# Side-chain changes in a minibinder against a Leptospira Ig domain protein

The binder covered a loop-rich, largely polar surface of an Ig domain protein from Leptospira. The site included a short helix, an arginine just beyond it, a stretch of strand backbone, and loops presenting proline, glycine and threonine.

Target sequence: MLLSLSSGTHPNQSSNPCPTNVTISTSDTITQIGSSINPLGIQLVATNSSGSAISNSTIIANRNCQFSNYTATNLPAGLSISSNTGAISGIPTAAGPAAVTLSVTFKPNNTPAVILTKIMNMTVHAAGDLTCNTVGISNGCTGANPYSCTNSNSCWTSYSSCKADSACGY

Starting binder, 67 residues: MKLKELIDWFFEQFEENPEYLNVKKLSDDTLEVEFKETGNALIIPKKKEDQFPEIKKDFEEYLEEKR

Predicted starting complex, target first:
Amino acid sequence: MLLSLSSGTHPNQSSNPCPTNVTISTSDTITQIGSSINPLGIQLVATNSSGSAISNSTIIANRNCQFSNYTATNLPAGLSISSNTGAISGIPTAAGPAAVTLSVTFKPNNTPAVILTKIMNMTVHAAGDLTCNTVGISNGCTGANPYSCTNSNSCWTSYSSCKADSACGY
Amino acid sequence: MKLKELIDWFFEQFEENPEYLNVKKLSDDTLEVEFKETGNALIIPKKKEDQFPEIKKDFEEYLEEKR
Repeated sequence: MLLSLSSGTHPNQSSNPCPTNVTISTSDTITQIGSSINPLGIQLVATNSSGSAISNSTIIANRNCQFSNYTATNLPAGLSISSNTGAISGIPTAAGPAAVTLSVTFKPNNTPAVILTKIMNMTVHAAGDLTCNTVGISNGCTGANPYSCTNSNSCWTSYSSCKADSACGY
Repeated sequence: MKLKELIDWFFEQFEENPEYLNVKKLSDDTLEVEFKETGNALIIPKKKEDQFPEIKKDFEEYLEEKR
């Protein structure tokens, strides 16, 4: 309604500049053979002038930041990454550790593009190792705390408590 | 806020703002939101429920900036 130089009435397009100190913050991951992983993305973090963290969603939603050309080298067999979105998905087929090199091209407006990289250590366990149950668990859980998974020495009272643990219920 | 509530909210925003975003369920536990203007994609796992209010706020601010 009011005449302005911008129909969106935004006072300044550079009022939300893209932080240039962006890094990949994706955490190390465990998974197991034969189970579709829950898809995971390449996570980002930056720091504002006060030293506080700028979150992944804030960075991704910033129209002055552009991200493209996601890659992941040395992904475990059966997994793949979307070059457009960075989503990692699939069903692992071989056990073992992998040092996965994650990469993305980061282009802030008015700043040259750079390639961000980080090694994410991914460990693929044998089928069933992360699955919580009360049977065949090598740590011998019995009685009031019968639940565990092969990857843990802890015992839980319930399936849900076991599955919530970072060593199980993947 | 639960992942289903966030998904329903983003679907509503997609219906109202189809030129700005695309929304896709990658699994029962993971949502993908593409910001069409930049091509950026946000991957939102269920396990980050404590971040969902901030995610909504970031999208609301994104839409406000388009005005």

The structures and effects on binding described here are computed, and should be taken as plausible estimates, not measurements.

In the starting model, the binder's three strands lay against target P39, T85 and I60, and its second helix ran past target S57, T58 and R63. Below, target residues are always labelled as such, and all others belong to the binder. Each variant was made from, and compared with, the incumbent, meaning the best design at that point.

## 1. Positions 38, 65 and 67

The first variant changed T to Q at position 38, E to W at position 65 and R to T at position 67. Loop residue T38 had rested against target R63, while E65, on the second helix, formed a salt bridge with that arginine and a hydrogen bond with target N16. R67 had no stable partner.

Predicted affinity decreased sharply. The binder could not be placed reliably, possibly because both contacts with the arginine were disturbed.

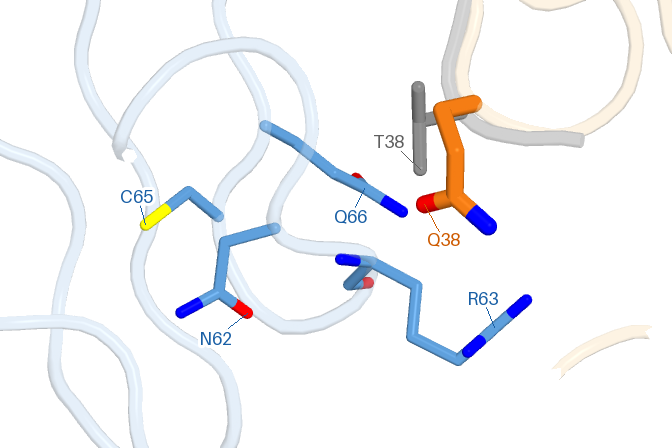
T to Q at position 38, overlaid on the incumbent's pose, with the old side chain gray, the new one orange, and target N62, R63, C65 and Q66 blue. The close-ups each come from a single predicted structure, whose polar contacts are dashed; some don't hold up in repeat predictions, and the text doesn't count them.

## 2. Positions 43, 54 and 65

The changes were I to M at position 43, E to L at position 54 and E to G at position 65. I43, on the third strand, had contacted target G41. On the second helix, E54 had hydrogen-bonded to target S55, and E65 had engaged target N16 and R63.

A large decrease in predicted affinity followed. M43 reached target P39, T85 and A87, but L54 and G65 only grazed the surface. The binder shifted, gaining contact between A41 and target N84 while losing the L26 contact with target P39 and the hydrogen bonds to target N38. The new packing apparently could not offset these losses.

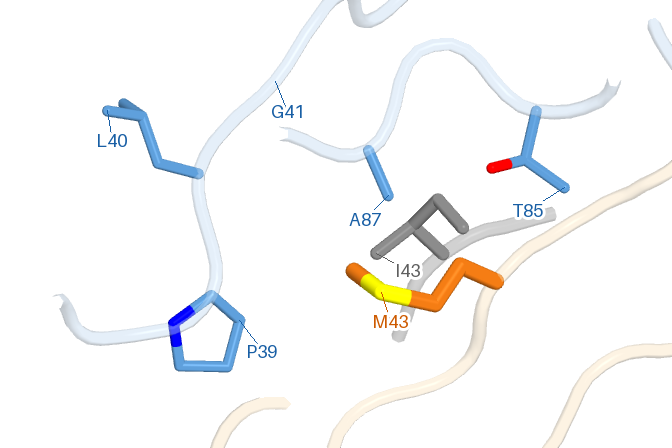
I to M at position 43, with target P39, G41, T85 and A87.

## 3. Position 32

A single change, E to D at position 32, shortened a second-strand side chain that had packed against and hydrogen-bonded to target T85.

Predicted affinity decreased greatly, and no dependable binding arrangement emerged. Because the charge was preserved, the loss of reach or packing surface was the likelier cause.

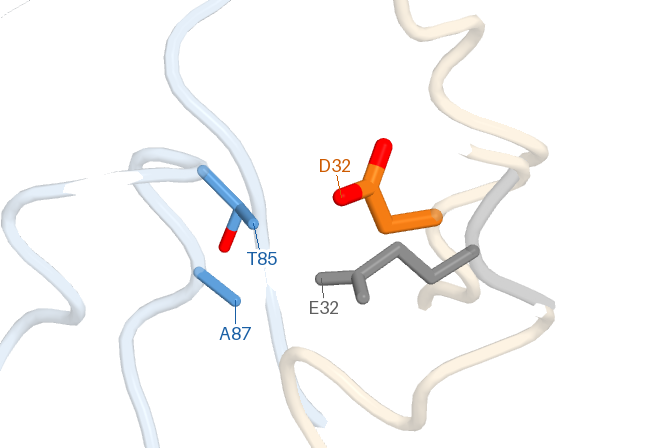
E to D at position 32, overlaid on the incumbent's pose beside target T85 and A87.

## 4. Positions 29, 40 and 65

This variant combined D to R at position 29, N to Y at position 40 and E to T at position 65. Loop residue D29 had brushed target N38, and E65 had engaged target N16 and R63. N40, on the third strand, had hydrogen-bonded to the backbone of target I60, C65 and F67.

The predicted affinity decreased steeply, leaving the binder's position uncertain. An asparagine amide can both donate and accept backbone hydrogen bonds in a small space, which tyrosine probably could not reproduce, although that change was not isolated.

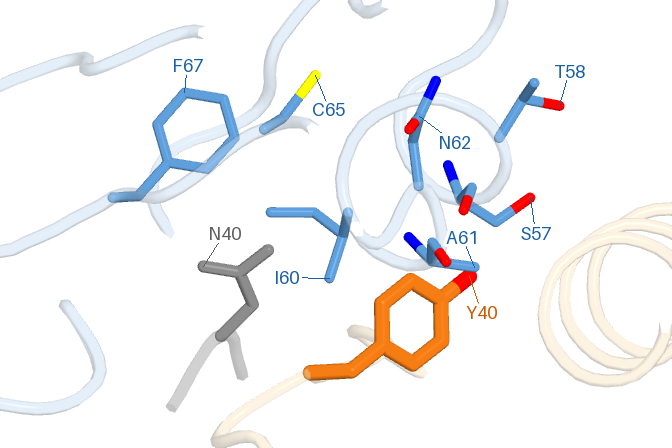
N to Y at position 40, overlaid on the incumbent's pose near target I60, C65 and F67.

## 5. Positions 26, 48 and 58

Three changes came together: L to Y at position 26, K to Y at position 48 and D to K at position 58. First-strand L26 had lain against target P39, and loop residue K48 had no regular contact. D58, on the second helix, had hydrogen-bonded to target S57 and T58, including the latter's backbone.

The result was a large decrease in predicted affinity, without a trustworthy model of the complex. A carboxylate accepts hydrogen bonds from hydroxyl and backbone NH groups, whereas lysine cannot, making position 58 a plausible contributor.

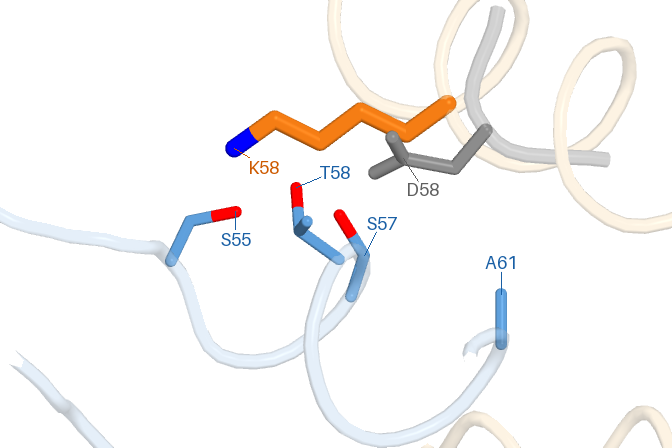
D to K at position 58, overlaid on the incumbent's pose near target S55, S57, T58 and A61.

## 6. Positions 27, 37 and 58

The variant carried S to A at position 27, E to M at position 37 and D to S at position 58. First-strand S27 had hydrogen-bonded to target N38, loop residue E37 had formed a salt bridge with target R63, and D58 had held target S57 and T58.

Predicted affinity decreased markedly, and the binding geometry was unresolved. Weakening polar contacts in separate parts of the site may have had a cumulative effect.

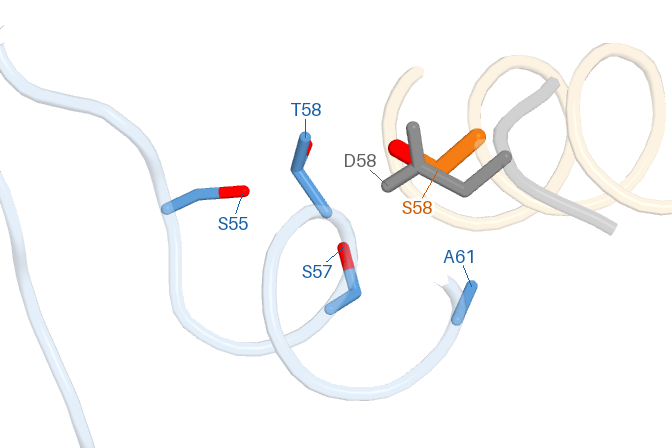
D to S at position 58, overlaid on the incumbent's pose beside target S57 and T58.

## 7. Position 65

E to T at position 65 was now tested alone, replacing the glutamate that had reached target N16 and R63.

This was enough for a large decrease in predicted affinity. T65 made only glancing contact with target N12 and R63. Threonine cannot form the salt bridge, and its branched side chain is less favorable in a helix. This change may therefore explain much of the outcome of variant 4.

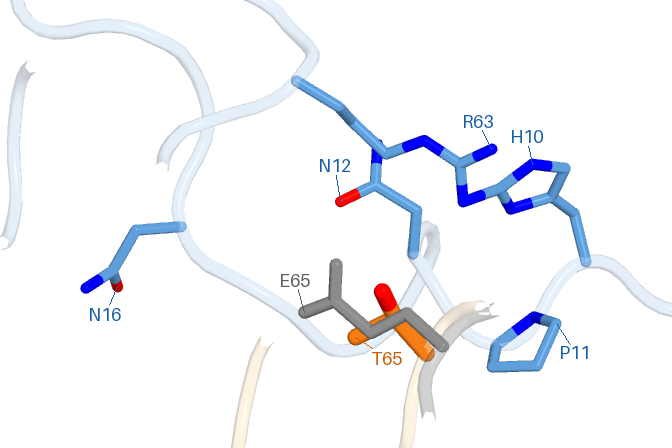
E to T at position 65, with target N12, N16 and R63.

## 8. Position 41

A to L at position 41 enlarged a third-strand residue whose methyl group had sat against target T85.

Predicted affinity decreased substantially. L41 contacted target N84 and T85, but the binder moved. I43, D58 and Y62 gained contacts, while L26 left target P39, and S27 and T30 lost their hydrogen bonds to target N38. Leucine was probably too bulky for the original fit.

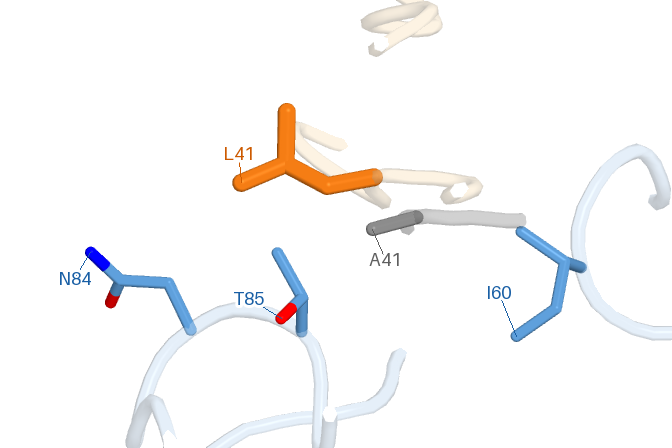
A to L at position 41, with target I60, N84 and T85.

## 9. Positions 30, 39 and 67

The changes were T to S at position 30, G to T at position 39 and R to H at position 67. Second-strand T30 had hydrogen-bonded to target N38 and packed against target P39. G39 had skimmed target N84, and R67 had no lasting contact.

There was a steep decrease in predicted affinity, with no reliable placement. Losing the T30 methyl group or crowding the glycine site in the third strand could each have contributed.

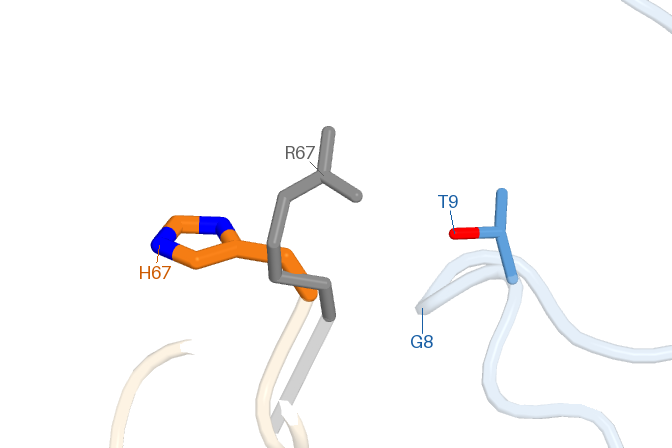
R to H at position 67, overlaid on the incumbent's pose near target G8 and T9.

## 10. Positions 42, 43 and 62

This variant introduced L to Y at position 42, I to V at position 43 and Y to H at position 62. On the third strand, L42 had contacted target S57 and I60, and I43 target G41. Y62, on the second helix, had packed against target R63 and hydrogen-bonded to it through its own backbone.

Predicted affinity decreased by a wide margin, and the complex was poorly defined. Resizing these side chains together may have spoiled the match in shape.

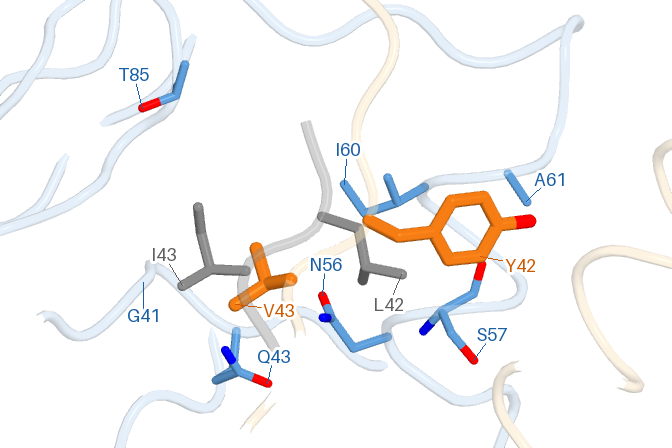
L to Y at position 42 and I to V at position 43, overlaid on the incumbent's pose near target G41, S57 and I60.

## 11. Positions 35, 40 and 65

F to M at position 35 accompanied N to D at position 40 and E to D at position 65. Second-strand F35 had covered target I60 and A61, N40 had bonded to the target backbone, and E65 had reached target N16 and R63.

Although the changes looked conservative, predicted affinity decreased sharply and no credible pose remained. Aspartate lacks both the donor group of asparagine and the length of glutamate, and methionine lacks a flat ring. Any of these differences could have mattered.

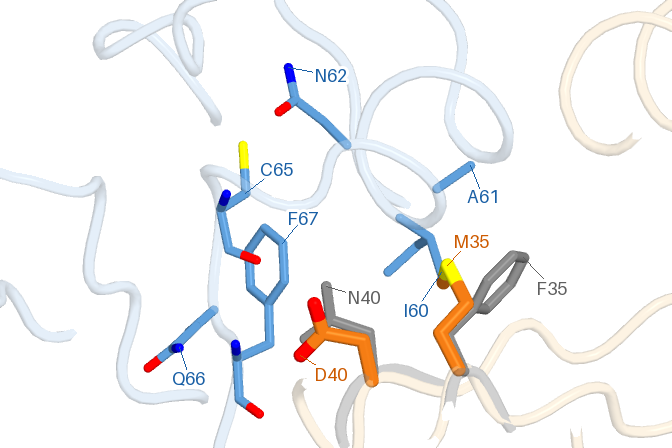
N to D at position 40 and F to M at position 35, overlaid on the incumbent's pose near target I60, A61, C65 and F67.

## 12. Position 14

F to K at position 14 replaced an aromatic residue on the first helix that had no consistent contact with the target.

Predicted affinity increased, and this variant became the incumbent. K14 also stayed off the interface, and E65 lost its hydrogen bond to target N16. The contacts did not explain the gain.

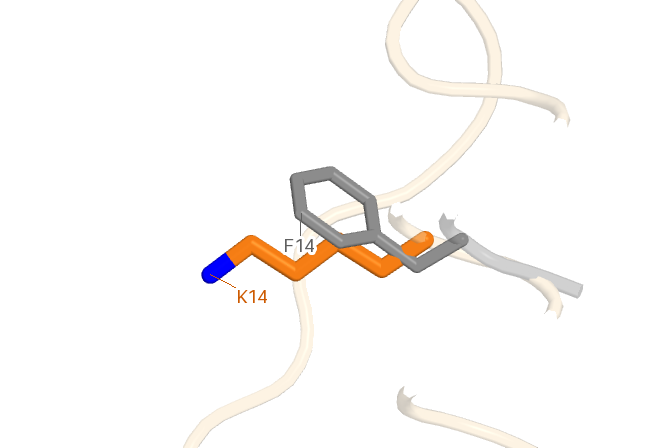
F to K at position 14, with no target residue close enough to be drawn.

## 13. Position 65

With K14 carried forward, E to N at position 65 put a neutral amide in place of the salt-bridge partner of target R63.

Predicted affinity decreased. N65 scarcely reached the arginine, although I43 gained contact with target A87. Since the incumbent already lacked the bond to target N16, the salt bridge appeared to be the more important role of E65.

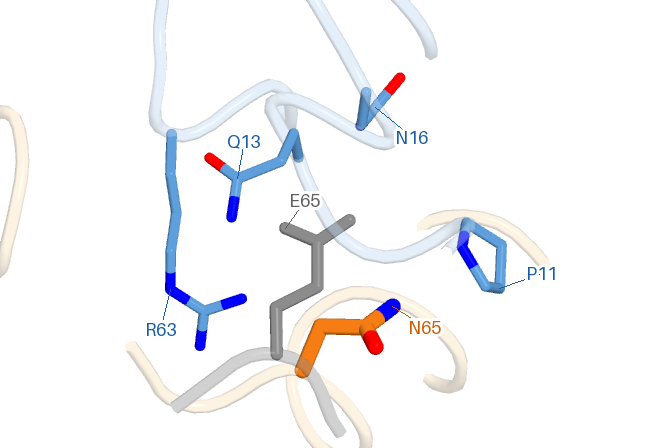
E to N at position 65, with target P11, Q13, N16 and R63.

## 14. Positions 42, 47 and 65

The variant combined L to V at position 42, K to V at position 47 and E to I at position 65. L42 had rested on target S57 and I60, loop residue K47 had no stable partner, and E65 had paired with target R63.

A pronounced decrease in predicted affinity resulted. V42 only brushed target N56 and I60, and neither V47 nor I65 held a contact. New packing of I43 against target A87 and Y62 against target A61 seemingly did not replace the leucine contacts and the salt bridge.

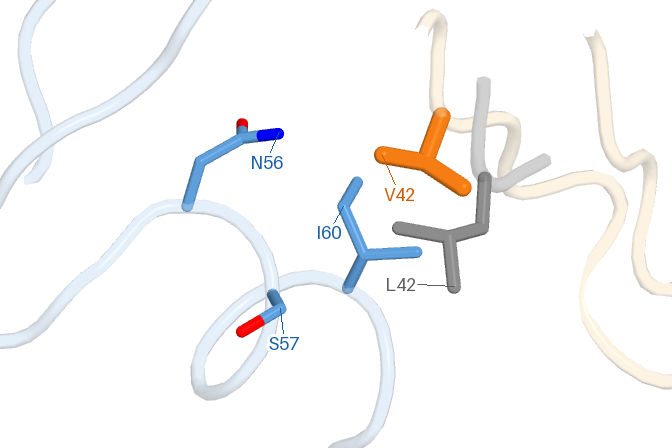
L to V at position 42, with target N56, S57 and I60.

## 15. Positions 32, 41 and 47

The changes were E to W at position 32, A to V at position 41 and K to Q at position 47. E32 and A41 had both packed against target T85, with E32 also hydrogen-bonding to it. K47 had no regular contact.

Predicted affinity was essentially unchanged, and the incumbent stayed. W32 and V41 both lay against target T85, Q47 grazed target N38, and S27 lost contact with target P39. Alongside variants 3 and 8, this suggested that position 32 depended more on packing than on its hydrogen bond, and that position 41 had room for valine, at least in this combination.

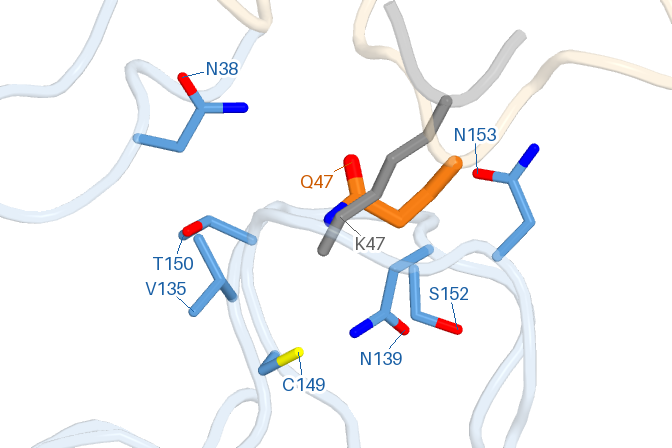
K to Q at position 47, with nearby target residues including N38, S152 and N153.

## 16. Position 29

D to N at position 29 removed the charge from a loop residue that had lightly touched target N38.

Predicted affinity held about level, and the change was not retained. N29 made the same marginal contact, suggesting that a negative charge mattered little at this edge.

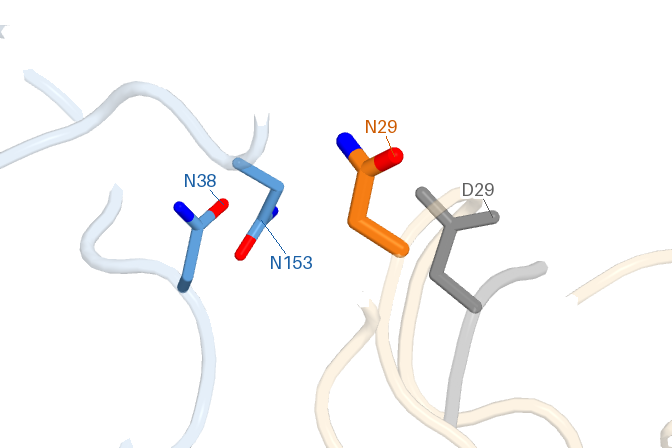
D to N at position 29, with target N38 and N153.

## 17. Positions 10, 37 and 48

This variant brought together F to L at position 10, E to D at position 37 and K to Q at position 48. E37 had formed a salt bridge with target R63. Neither F10, on the first helix, nor K48 had a lasting target contact.

Predicted affinity increased, making this the incumbent. D37 kept the salt bridge, Q48 hydrogen-bonded to target Q43, and L10 remained off the interface. I43 gained packing against target A87, while N40 lost its packing against target I60 but kept its backbone bonds. The new glutamine pairing may have helped, but no change was isolated.

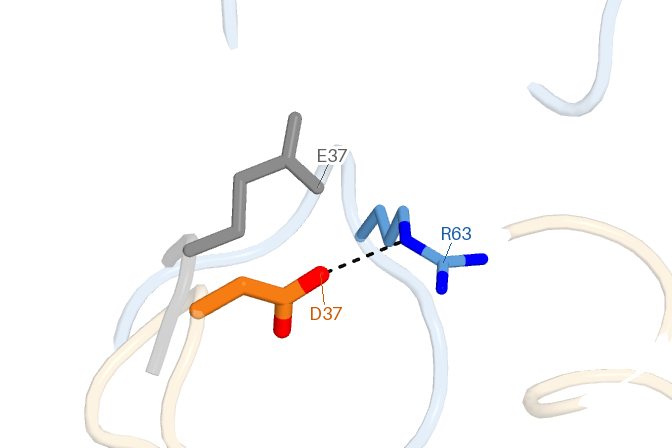
E to D at position 37, with target R63.

## The resulting design

Variant 17 was the best overall, with a large increase in predicted affinity over the start and a confidently modelled interface. It carried F to L at position 10, F to K at position 14, E to D at position 37 and K to Q at position 48.

Final sequence: MKLKELIDWLFEQKEENPEYLNVKKLSDDTLEVEFKDTGNALIIPKKQEDQFPEIKKDFEEYLEEKR

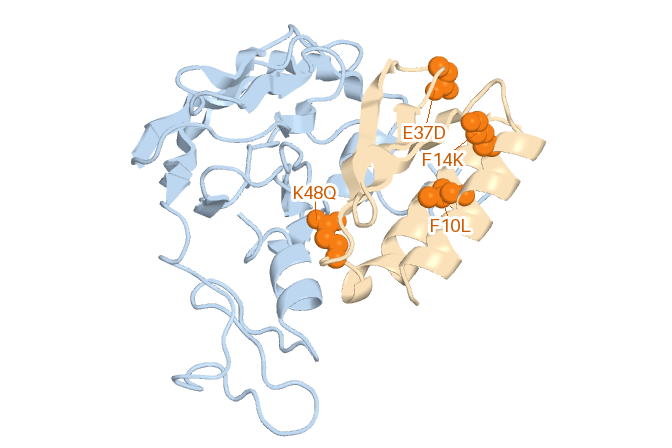
The final complex, with the target pale blue, the binder pale orange and the side chains that differ from the start as orange spheres.

## What this target wants from a binder

The predictions favored surrounding target R63 with acidic residues at positions 37 and 65, supported by packing from T38, Y62 and K66. Glutamate at 65 had the clearest support, since every variant replacing it lost predicted affinity. Either glutamate or aspartate made the salt bridge from position 37. Beside target T85, the predictions favored a side chain long enough to pack at position 32 and a small one at 41.

The rest of the modelled interface relied on an amide at N40 for the target backbone, a carboxylate at D58 for target S57 and T58, and a glutamine at 48 for target Q43. Nonpolar packing came from L26 and T30 at target P39, F35 and L42 at target I60, and I43 at target G41 and A87. These preferences were less certain, because the positions changed only in combinations.

The predictions argued against neutralizing position 65, shortening 32 to aspartate or enlarging 41 to leucine, and more tentatively against replacing N40, L42 or D58. They favored keeping the chemistry of the central contacts and varying positions at the rim or away from the interface.